User: Which surface of this bacterial PqqD family protein does the nanobody cover?

Target: MYNFSDNIRIRTCDELSFLVNISNNTFFVLKTKTLKFLELKLNEGLTTNNLNIFDSNFISFIKELEKQNILEVNANEI

Starting nanobody: EVQLVESGGGLVQPGGSLRLSCVGSGRIDEFLYTGWYRQAPGQEPEFLARISRGGSTDYADSVKGRFTISRDLAKSTVYLQMDYLKPEDTAVYYCNAVLSSFGLEAWGQGTQVTVSS

In silico complex, binder last:
């Protein structure tokens, strides 16, 4: 199940949201609407099994977030 | 995993030149865009220049003819050559990269440029 990494801190300021990895101080920016859409999909239970039913652009986005250690696959959640 | 580190800032006299470097911790030709912004105190960030994955460049009108973006893929580095510097160019200069068509951006920590006599 995909979740935000424990090291990610998020601050929303109007149209932009800021994501900081506090373990290495890397800094990312995302439009707030895009972040809210992502949060909705995570709350609905995005998994490695159901990811491939989405379009290629969304799959690529999730894979990039995982590559950047923004998302992780958490085996502890059902 | 992507880290962007700016360097080359400093104090320079009006009319002088500086070259900023942005070193990425990966292959910069995997980013959709890599670019430069600046922010002076009390102002909104200002776009300066960007270079696409394919090497196409774009410039803000305010710096066209004075600033040049380039890259060295072997060194994973993007450069901003700044010529004919003016006091108005004093700002923190940031490198950024667009990582995804969904608009995910990575940003560096910034490097200070001060143009003063």

Expert: It covers a strand containing target F27, F28, V29 and L30, and neighbouring helices bearing T34, F58, F61, E64 and Q68. Numbering is sequential along each chain, not an antibody scheme. All structures and binding effects here are computed, so they are plausible estimates rather than measurements.

User: Binder E30 forms a salt bridge with target K67. In CDR3, L99 rests against target F28, E64 and Q68, and L104 against target F28, L30, L65 and I70. Assume E30R, L99Q and L104A are introduced. Is binding predicted to drop?

Expert: Yes, it's predicted to drop sharply, and no reliable pose emerges. Lost hydrophobic contact or repulsion from target K67 could be responsible.

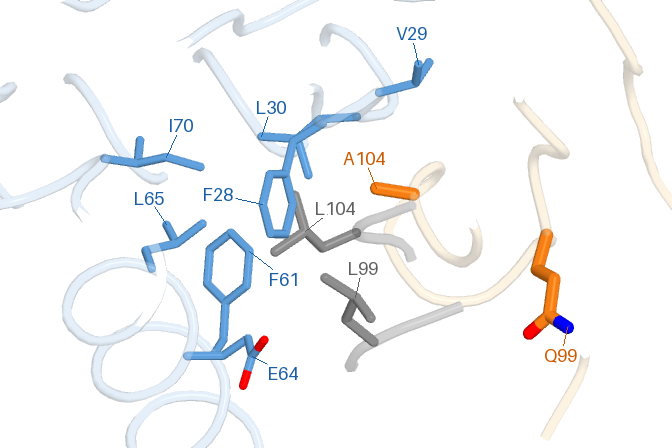
L104A and L99Q near target F28, L30 and E64, with old side chains gray, new ones orange and target residues blue. In every panel, a dashed line is a polar contact in that particular model; a bond that most other predictions lack is treated as absent in the text.

User: Binder G103 grazes target V29 and L30, while E105 pairs backbones with target V29. What happens with G103R, L104I and E105P?

Expert: Predicted binding decreases greatly, with no dependable placement, so the start remains the baseline. Proline lacks an amide hydrogen and may disrupt the pairing, though this mutant doesn't isolate it.

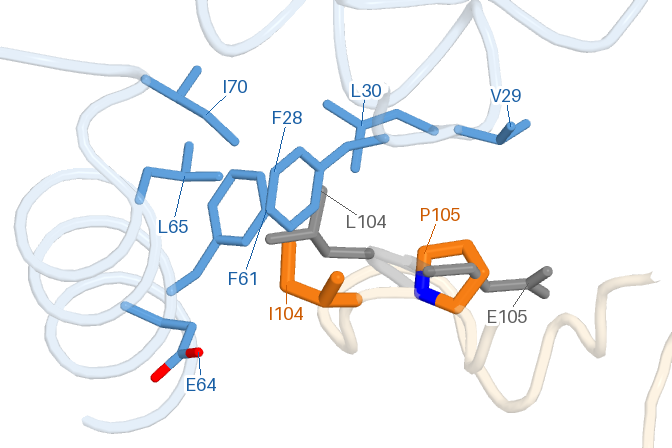
L104I and E105P beside target F28, V29 and L30.

User: Binder S101 brushes target N57. If I combine S101T with E30S at the salt bridge and E105Q at the backbone pairing, does binding go down?

Expert: No, it's predicted to go up, and all three changes enter the baseline. Binder S30 has no steady contact, T101 still brushes target N57, and Q105 keeps the pairing. The salt bridge seems dispensable, but these contacts don't explain the gain.

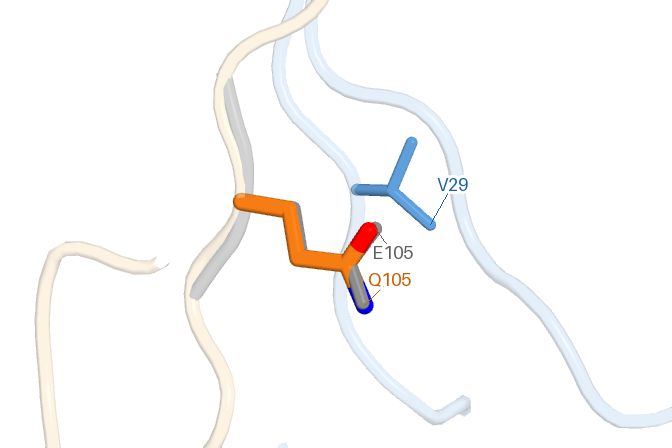
E105Q beside target V29.

User: Binder F102 now sits among target T34, F37, N57, F58 and F61. Assuming F102Y, is binding predicted to drop?

Expert: No, it's predicted to rise, and Y102 is carried forward. It touches the same residues. Tyrosine preserves the ring in this aromatic pocket, and its hydroxyl may suit the polar rim, although no new hydrogen bond appears.

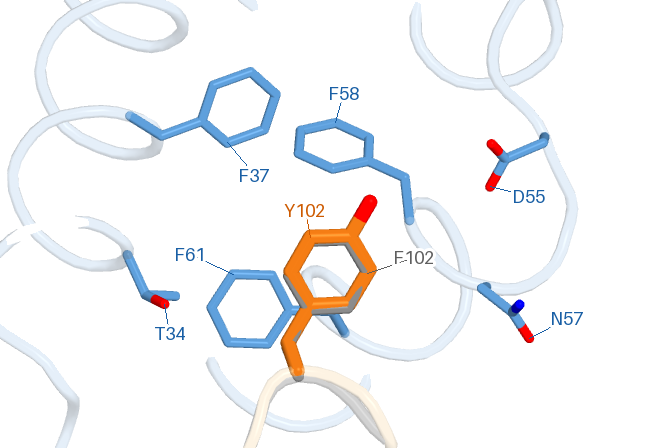
F102Y among target T34, F37, N57, F58 and F61.

User: What happens with Y102W in that pocket, plus L99S and L104F at the leucines facing target F28?

Expert: Modelled binding decreases steeply, leaving the pose uncertain. The larger rings may crowd their sites, while serine gives up nonpolar surface.

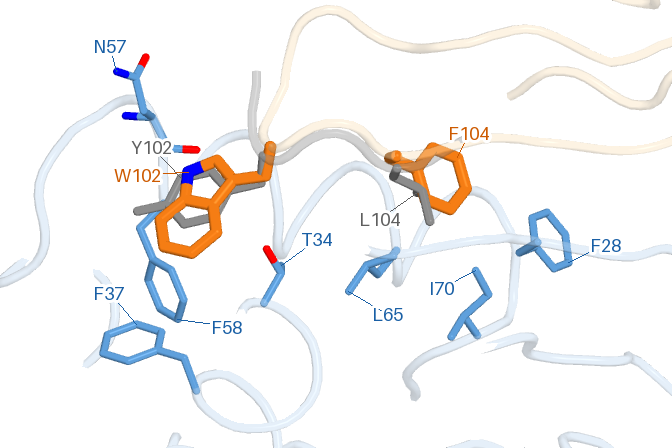
Y102W and L104F near target F28, F37, F58 and L65.

User: Binder L32, in CDR1, has no steady target contact. So if I introduce L32F, does binding go down?

Expert: No, it's predicted to hold about steady, and the baseline keeps leucine. Binder F32 makes no lasting contact either, which probably explains the indifference, even though binder V2 loses contact with target F28.

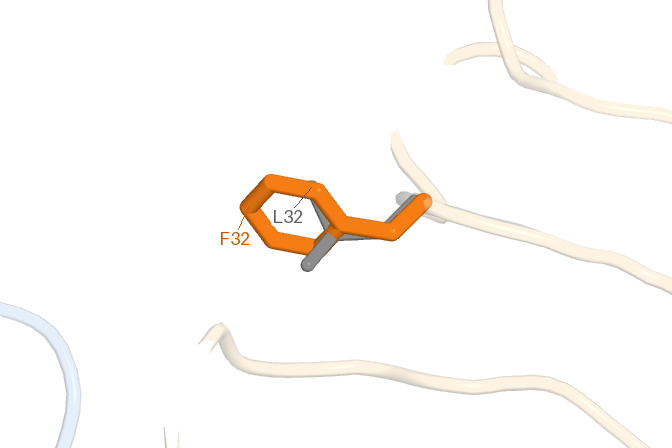
L32F, with no target residue close enough to draw.

User: Assume Y102V replaces the ring in the aromatic pocket. Is binding predicted to drop?

Expert: Yes, a large drop is predicted. Valine reaches target N57 and F61 but loses T34, F37 and F58. It seems too short to fill the pocket, and a new hydrogen bond from binder T101 to target N57 doesn't compensate.

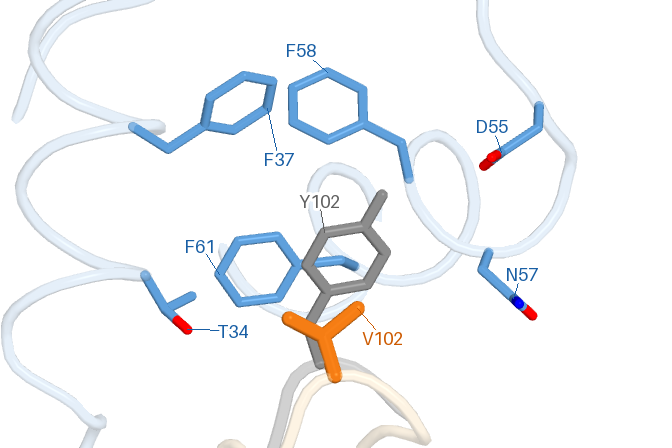
Y102V among target T34, F37, N57, F58 and F61.

User: Binder S100 only skims target F61. What happens with S100Y?

Expert: Predicted binding decreases heavily, and the mutant has no trustworthy pose. A bulky ring may not fit between the loop and the helix.

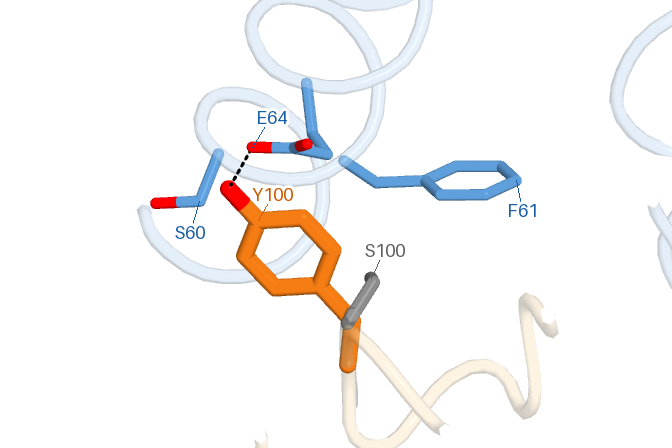
S100Y near target S60, F61 and E64.

User: If I introduce L99N alone, where leucine meets target F28, E64 and Q68, does binding go down?

Expert: Yes, it's predicted to fall a long way, with no clear docking position. Asparagine is similar in size but polar, suggesting that leucine's hydrophobic surface matters here.

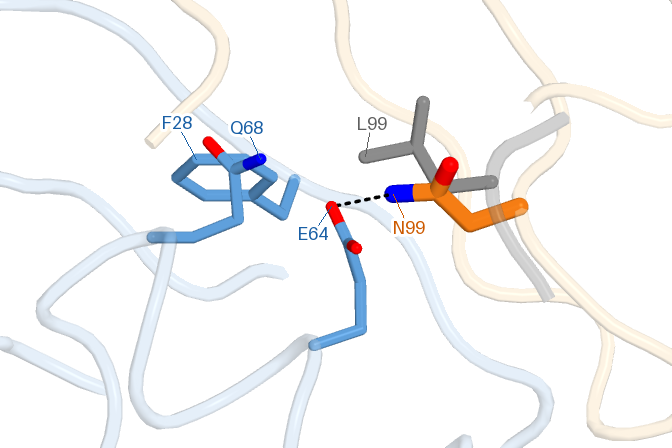
L99N beside target F28, E64 and Q68.

User: Binder F31 in CDR1, G54 in CDR2 and V98 in CDR3 all lack steady target contacts. Assume F31Y, G54S and V98E. Is binding predicted to drop?

Expert: No, it's predicted to rise, making this mutant the baseline. None of the new residues touches the target consistently. Elsewhere, binder E44 approaches the like-charged target D14, and binder V2 loses target F28, so contacts don't explain the improvement. An effect on loop shape is possible, but no single change can be credited.

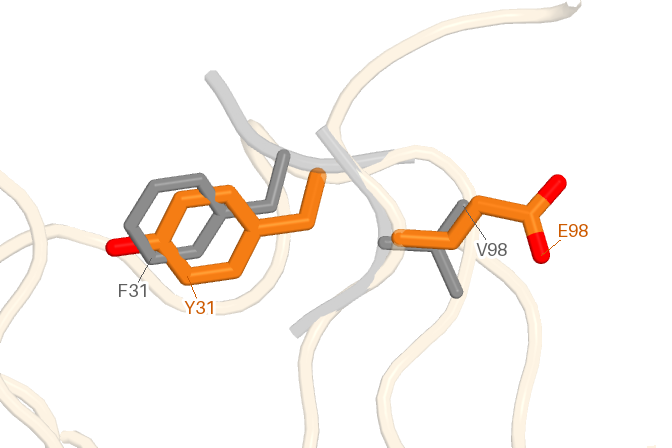
F31Y and V98E, with no target residue near enough to show.

User: What happens if S100L replaces the serine skimming target F61?

Expert: Computed binding decreases sharply. Leucine lies against target S60, F61 and E64, but binder L104 loses target I70. Together with S100Y, this suggests that bulk here unseats the loop, even when it adds local contact.

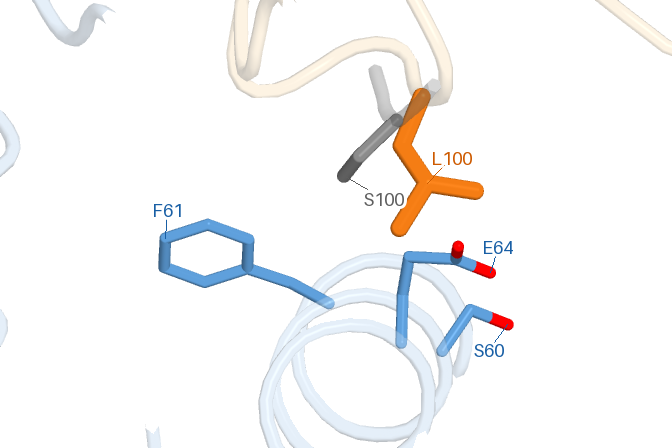
S100L against target S60, F61 and E64.

User: If I introduce Y102F in the pocket, G103L beside target V29 and L30, and Q105F at the backbone pairing, does binding go down?

Expert: Yes, it's predicted to drop severely, without a convincing pose. Earlier baselines dock with F102, so suspicion falls more on the other changes. Glycine may permit a tight turn that leucine cannot.

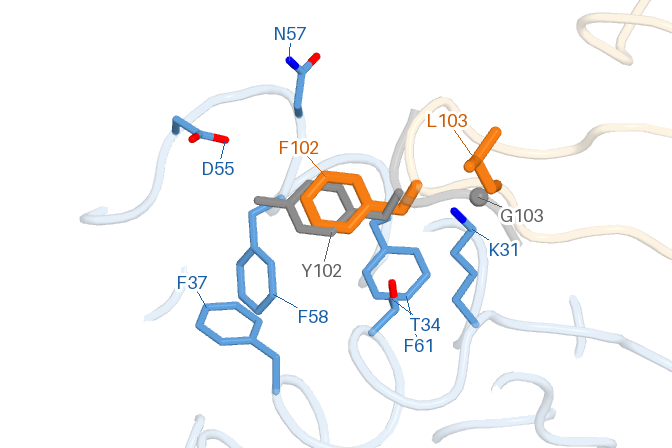
Y102F and G103L near target K31, T34, F37 and F61.

User: Binder L99 now touches target E64 and Q68, T101 brushes target N57, and Y102 fills the pocket. Assuming L99F, T101D and Y102S, is binding predicted to drop?

Expert: Yes, the predicted loss is large. Binder F99 adds target F28, but D101 has no steady contact and S102 retains only target F61. Emptying the pocket probably contributes, as with valine.

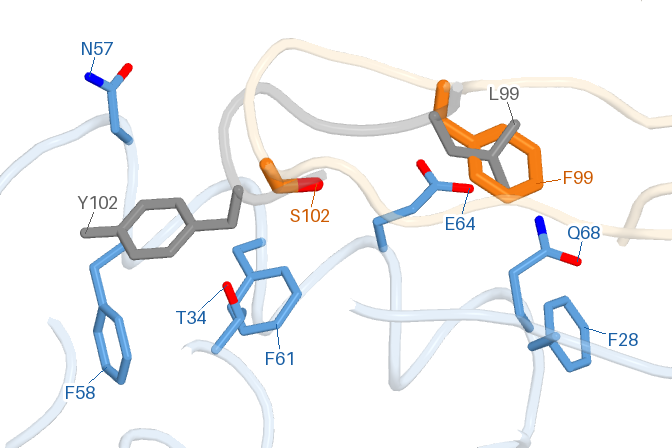
Y102S and L99F near target F28, F58, F61 and Q68.

User: What happens with T101I beside target N57, Y102N in the pocket, and L104I on the patch of target F28, L30, L65 and I70?

Expert: Expected binding decreases greatly. Binder I101 has no stable contact, N102 keeps only target F61, and I104 loses target I70. Binder E1 trades its hydrogen bond to target N24 for a backbone bond with target K67, and binder E44 leaves target D14. Poorer filling of both hydrophobic sites is a likely cause.

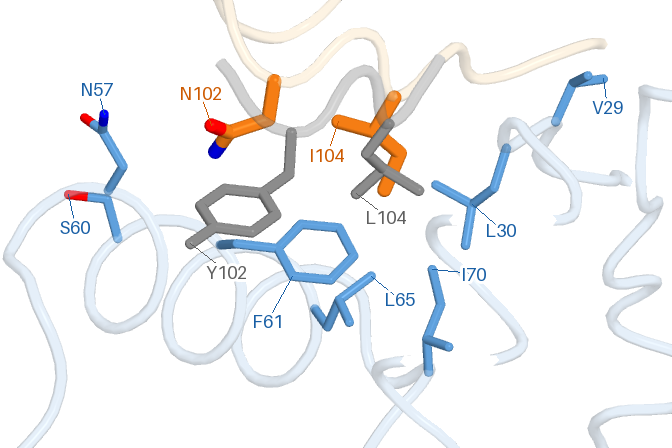
L104I and Y102N near target L30, F61, L65 and I70.

User: Binder A106 rests on target F28. If I introduce A106L, with L99Y facing target E64 and Q68 and G103A facing target V29 and L30, does binding go down?

Expert: Yes, it drops steeply in the prediction. Binder L106 still meets target F28, but Y99 keeps only target E64, A103 grazes only target V29, and V2 loses its backbone hydrogen bond to target Q68. The added bulk may shift the binder away from that helix end.

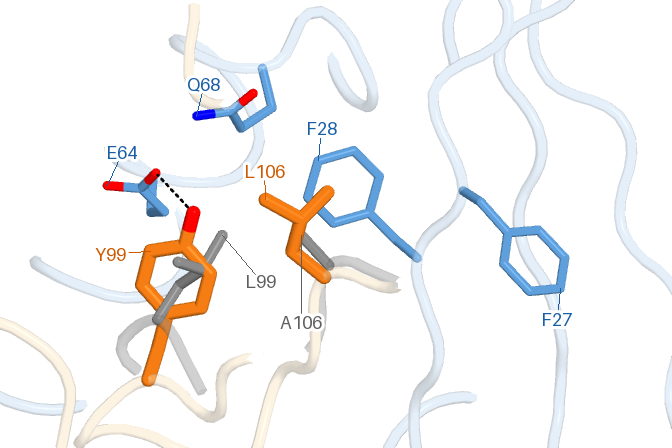
L99Y and A106L near target F27, F28, E64 and Q68.

User: Assume L99K and G103H at those same sites, plus L104F on the hydrophobic patch. Is binding predicted to drop?

Expert: Yes, it's predicted to drop greatly, and no pose is reliable. Crowding or a poorly accommodated charge could explain it, but the effects can't be separated.

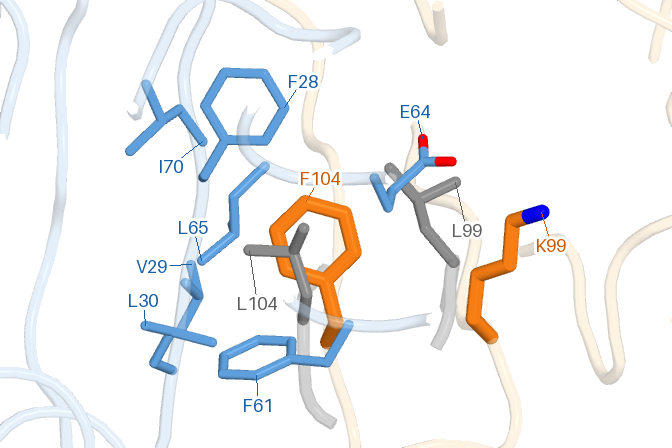
L104F and L99K near target F28, L30, E64 and L65.

User: Which design is best overall, and what does this target want?

Expert: The best carries E30S, F31Y, G54S, V98E, S101T, F102Y and E105Q. It is predicted to bind far better than the start, with moderate confidence in its interface.

Its sequence: EVQLVESGGGLVQPGGSLRLSCVGSGRIDSYLYTGWYRQAPGQEPEFLARISRSGSTDYADSVKGRFTISRDLAKSTVYLQMDYLKPEDTAVYYCNAELSTYGLQAWGQGTQVTVSS

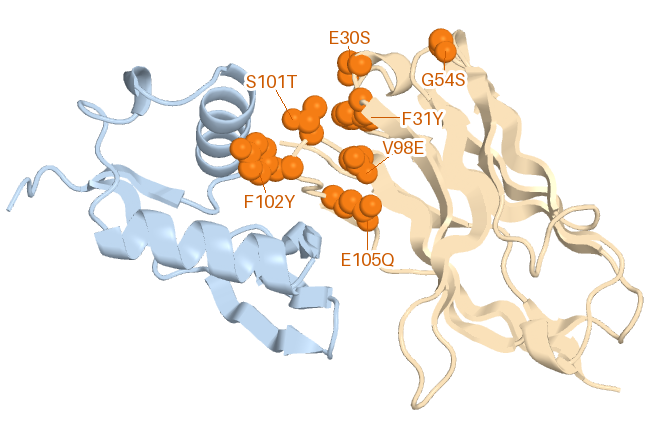
The final complex, with the target pale blue, the binder pale orange and side chains differing from the start as orange spheres.

The predictions favor a closely fitted CDR3. Binder position 102 needs an aromatic ring among target F37, F58 and F61, preferably tyrosine. Leucine suits position 99 against target E64 and Q68, and position 104 against target F28, L30, L65 and I70, although 104 is never changed alone.

Binder Q105 and framework W107 pair their backbones with target V29 and F27, while A106 rests on target F28. Around them, binder E1, V2 and Q109 add hydrogen bonds.

The predictions argue against small side chains at binder position 102, bulk at 100 and polar asparagine at 99. More tentatively, since the evidence comes from combined changes, they favor keeping glycine at 103 and alanine at 106, and avoiding proline at 105.